The target is a DNA-binding response regulator from Runella, or possibly one domain of it: MYMLFIADDHRLFVDGLRFIIDYATDYKLAGVVHNGHEVMPFLKKQPIDVLLLDIDLPGKSGKEVAIEVKRHYPKDELLLVKE

The starting binder is a nanobody, numbered sequentially along its chain: QVQLQESGGGLVQAGGSLRLSCAASERTKRILVEGWFRQGPGKEREFAAAIIIPIGRTYYADSVKGRFTISRDNDKNTVYLQMNSLKPDDTAVYYCAALKLGRMLDIDSESDYNYWGQGTQVTVSS

The predicted pose of the binder on its target:
Amino acid sequence: MYMLFIADDHRLFVDGLRFIIDYATDYKLAGVVHNGHEVMPFLKKQPIDVLLLDIDLPGKSGKEVAIEVKRHYPKDELLLVKE
Amino acid sequence: QVQLQESGGGLVQAGGSLRLSCAASERTKRILVEGWFRQGPGKEREFAAAIIIPIGRTYYADSVKGRFTISRDNDKNTVYLQMNSLKPDDTAVYYCAALKLGRMLDIDSESDYNYWGQGTQVTVSS
């Protein structure tokens, strides 16, 4: 079971997405945030296995977030997705 | 260890359709992204489409947007590329590729995919 965290400015239905991911995949959705400033506070509260991180986030850019996540959580897996 | 096998290639007339399949040889719990790349005669291999498996988000090269659709059947551990409105320029060897969990990657960069199929030929006649 892999804990998935999504940082993406596209508005997602968390409950619906959580059900689809939990039912149809080997992942469990830990959470979704839509602003780059929300990523590090979430990571402080909950360990994750995979961060799906959009480059074009409001607030703090996905590139800046990726650098910060790698520094503080070097064992977390990270996928940066353009566009 | 992941092994990918493409199928569904062949000869089709312009305007026609084909569906490619990419099957994993065994269940793969760590595949985050599956993608399709293609290499036309005398050309470099180029990105066509990809899907982020956990969330179903899809990405397409501009040259195939609106004509190709990538999808996944989680029960069969198989990714499909539906190719409609085919043109002679779509003639290529099509490769299925997979990205393993835990990489910092560009979804359209072939160097970031670490598992590859053998390729399947698609030929579109005029």

The site centers on target strands carrying the hydrophobic Val50, Leu52, Leu79 and Val81. The binder's CDR1 loop meets the target's Tyr2, Asp26 and Tyr27, while CDR2 covers much of the hydrophobic surface and reaches Asp8, and CDR3 reaches Lys82. All structures and binding outcomes here are computed from modelled interfaces, not measured.

## Candidate 1

The binder's Arg30 hydrogen-bonds to the target's Tyr2, and its Asp106 forms a salt bridge with Lys82. What does R30L/D106Q do?

Predicted binding is about the same, so the starting sequence remains the working design. Leu30 lies against Tyr2 and Asp26 and makes a backbone hydrogen bond to Tyr27, while Gln106 only grazes Leu80 and Lys82. The lost polar contacts seem dispensable or offset here.

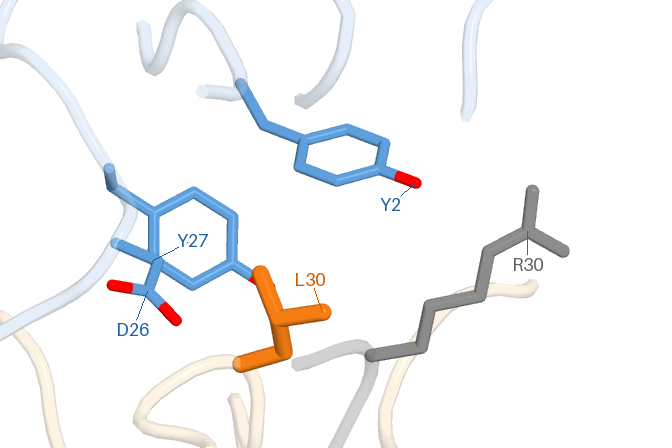
R30L near Tyr2, Asp26 and Tyr27, with the old side chain gray, the new one orange and target residues blue. Each close-up shows one of several predicted models, with close polar atoms joined by dashes; the text counts only contacts that most of the models share.

## Candidate 2

Ile107 in CDR3 has no steady contact with the target. Does I107L matter?

The prediction hardly moves, and the mutation is dropped. Leucine finds no lasting partner either.

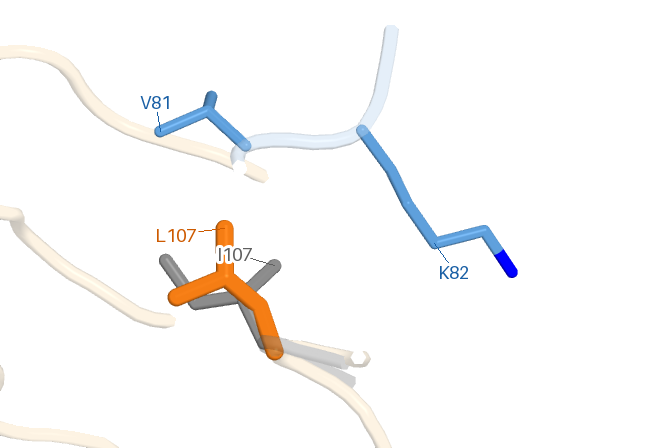
I107L with the target's Val81 and Lys82.

## Candidate 3

Leu105 in CDR3 brushes the target's Leu80. How does L105F fare?

It comes out level in the prediction and is not kept. The ring rests on Leu79, but this added hydrophobic contact apparently brings little.

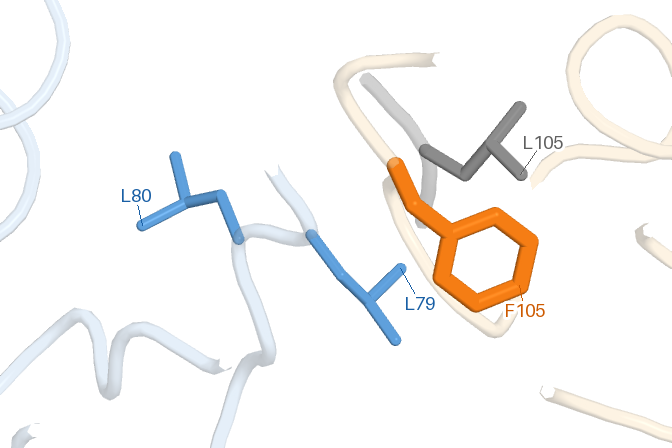
L105F with the target's Leu79 and Leu80.

## Candidate 4

Lys29 in CDR1 leans on the target's Asp26, and Asp106 pairs with Lys82. What follows from K29P/D106E?

Predicted binding is essentially unchanged, and the working design stands. Pro29 contacts Tyr2 and Asp26, with a backbone hydrogen bond to Tyr27. Glu106 keeps the charge but loses the salt bridge, so a gain and a loss may cancel.

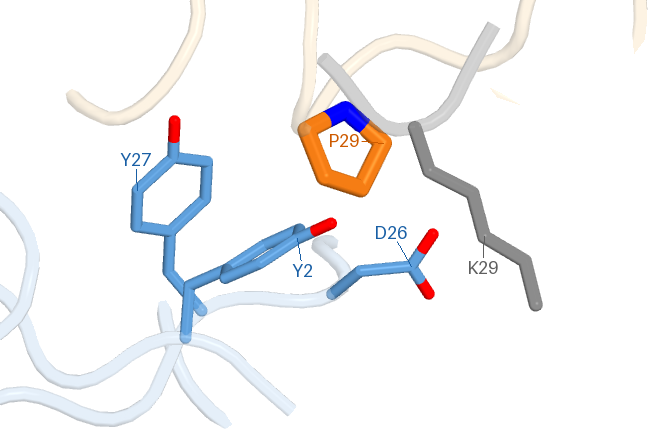
K29P with the target's Tyr2, Asp26 and Tyr27.

## Candidate 5

Arg30 bonds to the target's Tyr2, and Pro54 in CDR2 sits against Tyr27. What happens with R30L/P54D?

This candidate is predicted to bind worse and is discarded. The model cannot place it with confidence, so its contacts are unknown. Since R30L was tolerated in candidate 1, suspicion falls on the charged aspartate replacing a rigid, nonpolar proline.

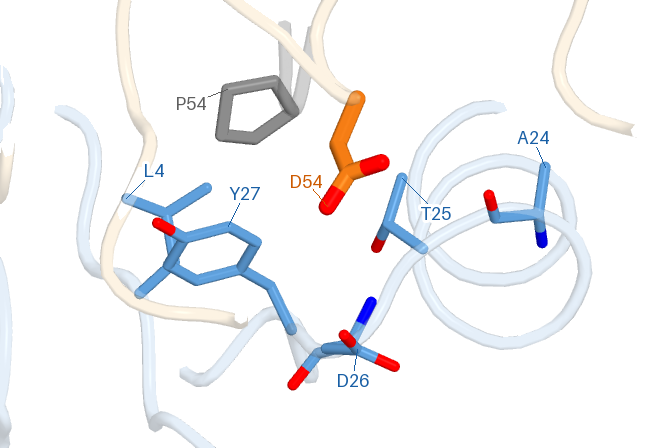
P54D, laid onto the earlier pose, near the target's Leu4, Thr25, Asp26 and Tyr27.

## Candidate 6

Arg103 in CDR3 lightly touches the target's Glu77 and Leu78. What does R103L change?

The prediction is a draw, and the mutation is left out. Leu103 settles against Leu78, but Arg30 loses its hydrogen bond to Tyr2, perhaps offsetting any benefit.

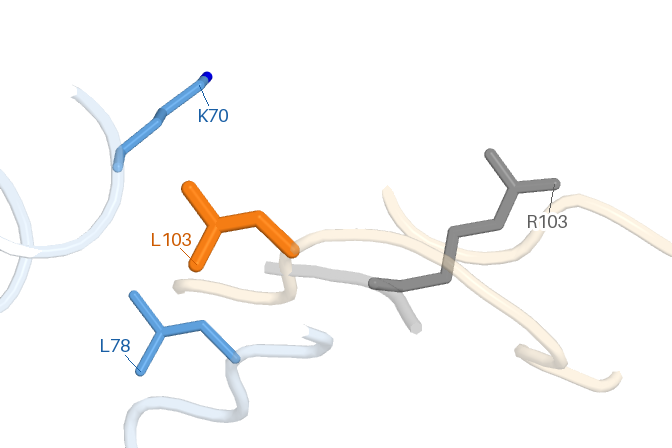
R103L with the target's Lys70 and Leu78.

## Candidate 7

In CDR2, Ile52 covers the target's Leu79 and Val81, and Pro54 meets Tyr27. How does I52V/P54N compare?

It comes out behind in the prediction and is dropped, again without a reliable pose. Valine offers less hydrophobic surface, and asparagine is polar and more flexible than proline. Either could be responsible, though candidate 5 also replaced Pro54.

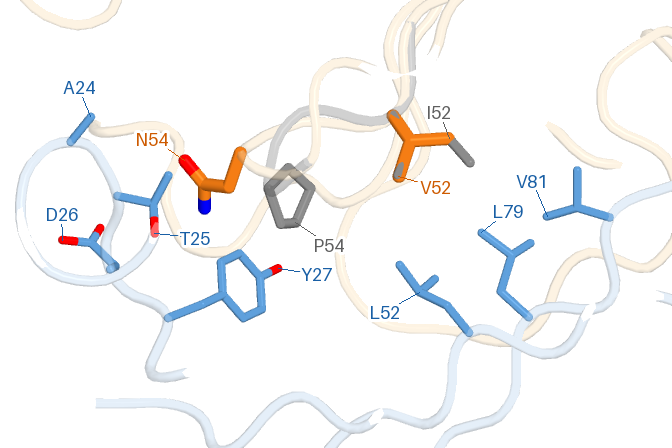
I52V/P54N, laid onto the earlier pose, near the target's Tyr27, Leu52, Leu79 and Val81.

## Candidate 8

Arg103 skims the target's Glu77 and Leu78, and Leu105 skims Leu80. What comes of R103G/L105N?

The pair is predicted to bind better and becomes the working design. Gly103 hydrogen-bonds backbone to backbone with Leu78. Asn105 does so with Leu78 and Leu80, and its side chain also bonds to the Leu78 backbone. CDR3 seems to pair with the target strand as in a β-sheet, which probably outweighs some lost hydrophobic contacts in CDR1 and CDR2. Neither mutation can be credited alone.

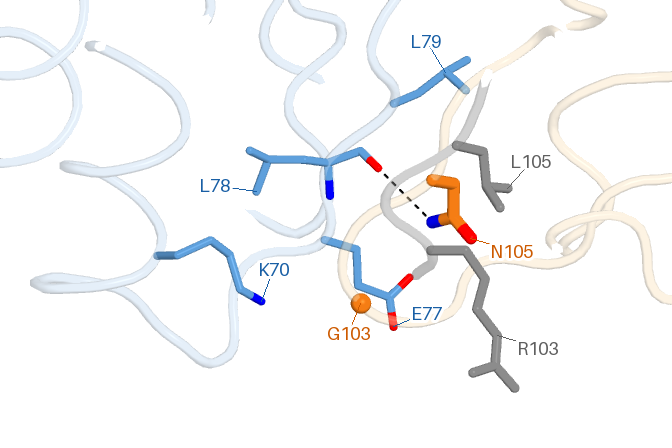
R103G/L105N with the target's Lys70, Glu77, Leu78 and Leu79.

## Candidate 9

Lys100 in CDR3 has no lasting target contact, and Asp106 now rests on the target's Leu80. What is the effect of K100E/D106E?

This candidate comes out ahead in the prediction, and both mutations are carried forward. Glu100 still has no partner and Glu106 stays on Leu80, so their contacts do not explain the gain. Elsewhere, Lys29 gains a backbone hydrogen bond to Tyr27, and Leu101 replaces Arg30 against Tyr2.

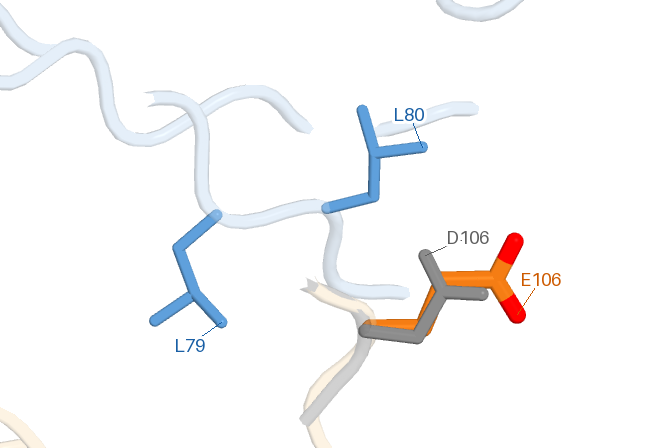
D106E with the target's Leu79 and Leu80.

## Candidate 10

Lys29 touches the target's Asp26 and makes a backbone hydrogen bond to Tyr27. What does K29P do in this setting?

Predicted binding is better, and Pro29 joins the working design. It keeps those contacts and adds Tyr2, and its ring may also steady CDR1. The same mutation gave no net gain in candidate 4, so its value seems to depend on the surrounding sequence.

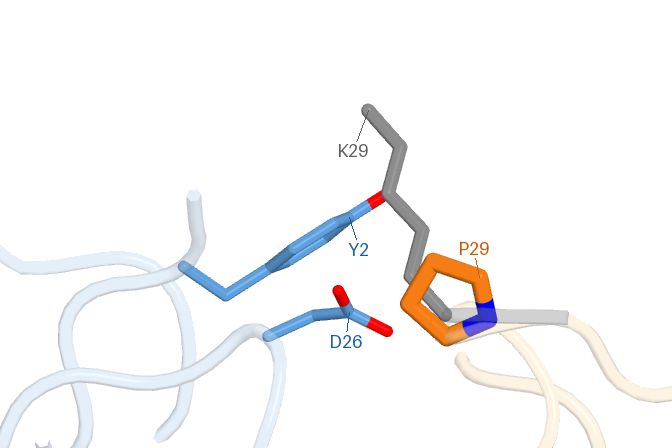
K29P with the target's Tyr2 and Asp26.

## Candidate 11

Leu101 contacts the target's Tyr2, Val50 and Glu77, and Gly103 pairs with the Leu78 backbone. Where does L101H/G103Y land?

It falls far behind in the prediction and is discarded. The pose shifts. His101 hydrogen-bonds to Glu77 but leaves Tyr2 and Val50, while Tyr103 lies against Lys70, Leu78 and Leu80, and the backbone bond passes to Gly102. CDR2 loses contacts too. Lost hydrophobic packing at 101, a bulky ring at 103, or both may be to blame.

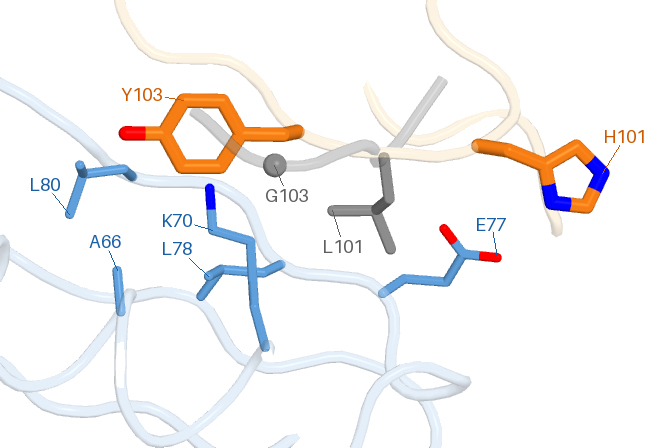
L101H/G103Y, with the old binder laid onto the new pose, near the target's Lys70, Glu77, Leu78 and Leu80.

## Candidate 12

Arg57 in CDR2 forms salt bridges with the target's Asp8 and Glu83 and a hydrogen bond to His10, and Gly103 bonds to Leu78. How does R57W/G103Q turn out?

It is predicted to bind better and takes over as the working design. Trp57 nestles among Ile6, Leu17, Leu52, Asp8 and Arg11, and neighboring Thr58 and Tyr59 gain contacts with Arg11. Gln103 keeps the backbone bond, so that bond does not require glycine. Burying the tryptophan plausibly outweighs the lost salt bridges, though it was not tested alone.

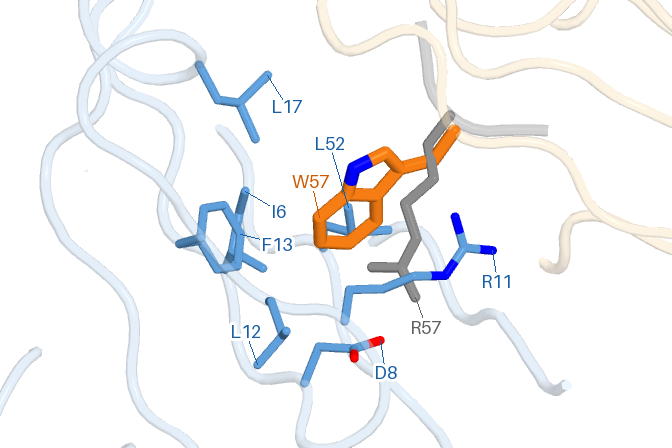
R57W with the target's Ile6, Asp8, Arg11, Leu17 and Leu52.

## Candidate 13

Asp108 in CDR3 makes no consistent contact with the target. Does D108Q make a difference?

The two designs are about even in the prediction, so Asp108 stays. Gln108 hydrogen-bonds to the backbone of Lys82, but a bond at the rim may be worth little more than the bonds to water it replaces.

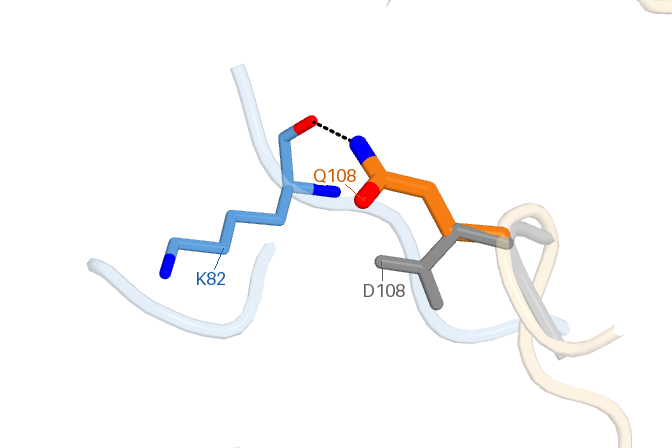
D108Q with the target's Lys82.

## Candidate 14

Arg30 now lies against the target's Tyr2 and forms a salt bridge with Glu77, while Ile55 touches Leu17 and Ile21. What does R30W/I55L bring?

Predicted binding is worse, and neither mutation is kept. Trp30 loses the salt bridge and only brushes Tyr2, which Pro29 also lets go. Leu55 keeps Ile21 but trades Leu17 for Leu4 and Ile6. The loosened CDR1 is a likely cause, though Leu55 may contribute.

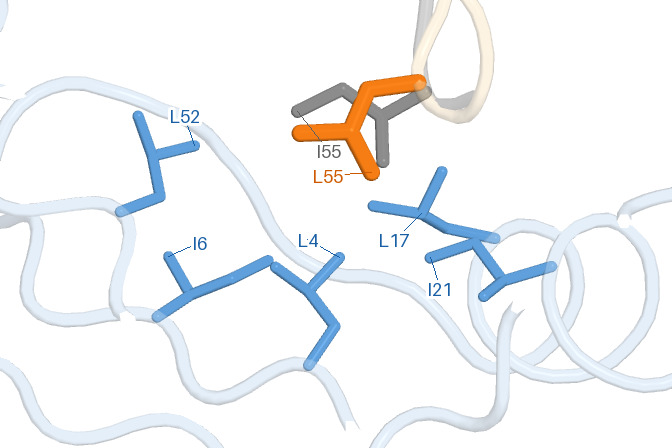
I55L with the target's Leu4, Ile6, Leu17, Ile21 and Leu52.

## Candidate 15

Leu99 in CDR3 just reaches the target's Leu79. What about L99F?

The prediction puts it behind, so leucine stays. Phe99 makes fuller contact with Leu79, but Pro29 and Arg30 both leave Tyr2, and the backbone bond to Tyr27 disappears. The larger side chain seems to gain locally at CDR1's expense.

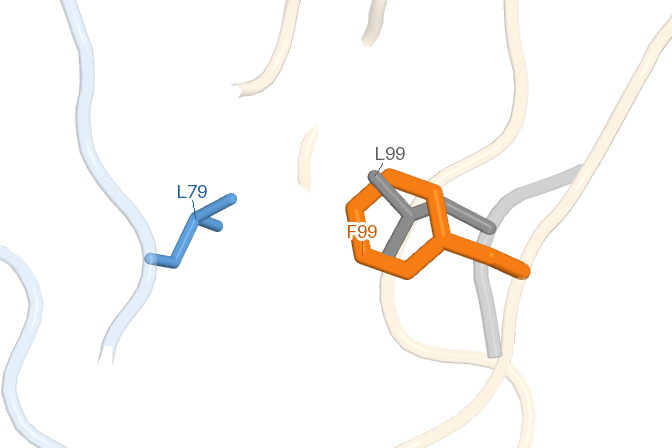
L99F with the target's Leu79.

## Candidate 16

Arg30 engages the target's Tyr2 and Glu77, and Thr58 makes a backbone hydrogen bond to Arg11. How does R30N/T58F do?

This pair is predicted to bind worse and is set aside. Phe58 keeps the backbone bond, but the short, neutral Asn30 loses the salt bridge and scarcely reaches Tyr2, and Pro29 loses Tyr2 as well. The echo of candidate 14 suggests Arg30 matters in this pose, although it was replaceable in candidate 1, before it paired with Glu77.

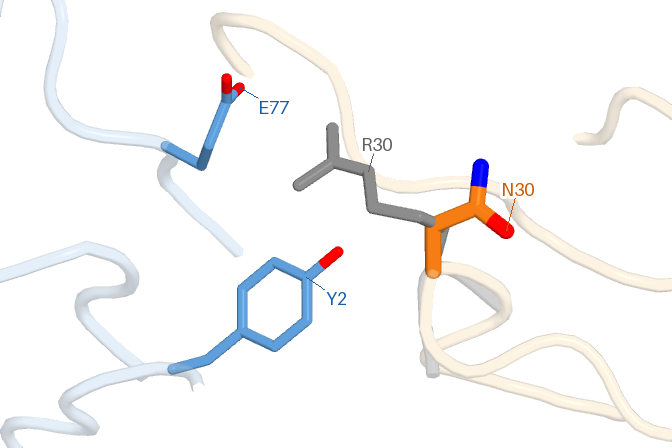
R30N with the target's Tyr2 and Glu77.

## Candidate 17

Tyr59 in CDR2 contacts the target's Arg11, Val81 and Glu83, and Leu99 grazes Leu79. What results from Y59F/L99R?

It comes out far behind in the prediction and is dropped. Phe59 loses Glu83, and Arg99 brings a charge near the hydrophobic Leu79. Arg30 parts from Tyr2 and Glu77, and Val33 from Leu79. As in candidate 15, a larger residue at 99 may disturb CDR1, but the missing tyrosine hydroxyl could also matter.

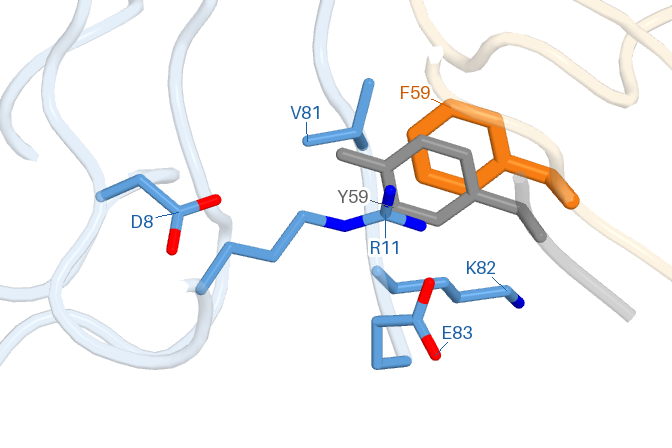
Y59F with the target's Asp8, Arg11, Val81, Lys82 and Glu83.

## What the target wants

The best design overall is candidate 12, which carries K29P/R57W/K100E/R103Q/L105N/D106E. It has a confidently modelled interface and is predicted to bind far better than the start: QVQLQESGGGLVQAGGSLRLSCAASERTPRILVEGWFRQGPGKEREFAAAIIIPIGWTYYADSVKGRFTISRDNDKNTVYLQMNSLKPDDTAVYYCAALELGQMNEIDSESDYNYWGQGTQVTVSS

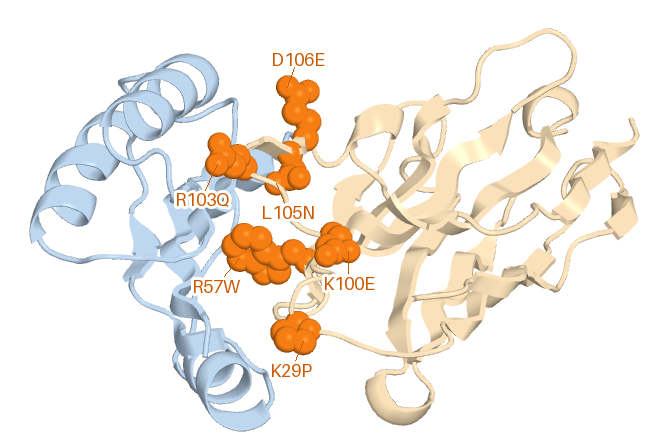
The final complex, with the target pale blue, the binder pale orange and side chains that differ from the start as orange spheres.

The predictions favor a CDR3 whose backbone pairs with the target's Leu78 and Leu80, here through Gln103, Asn105 and Ile107, with asparagine adding a side-chain bond. They also favor broad hydrophobic cover: a large aromatic at binder position 57 against the target's Ile6, Leu17 and Leu52, supported by the binder's Leu32, Val33, Ile52, Ile55, Leu101 and Met104. At the edges, they favor Pro29 and Pro54 by the target's Tyr27, a long, positive Arg30 reaching Tyr2 and Glu77, and Tyr59 beside Arg11, Val81 and Glu83.

The predictions argue against enlarging Leu99. Less certainly, since these mutations came in pairs, they disfavor polar residues at 54, histidine at 101, tyrosine at 103 and giving up Arg30 once it pairs with Glu77. A new local contact often brings no predicted gain, especially when it loosens another loop's hold.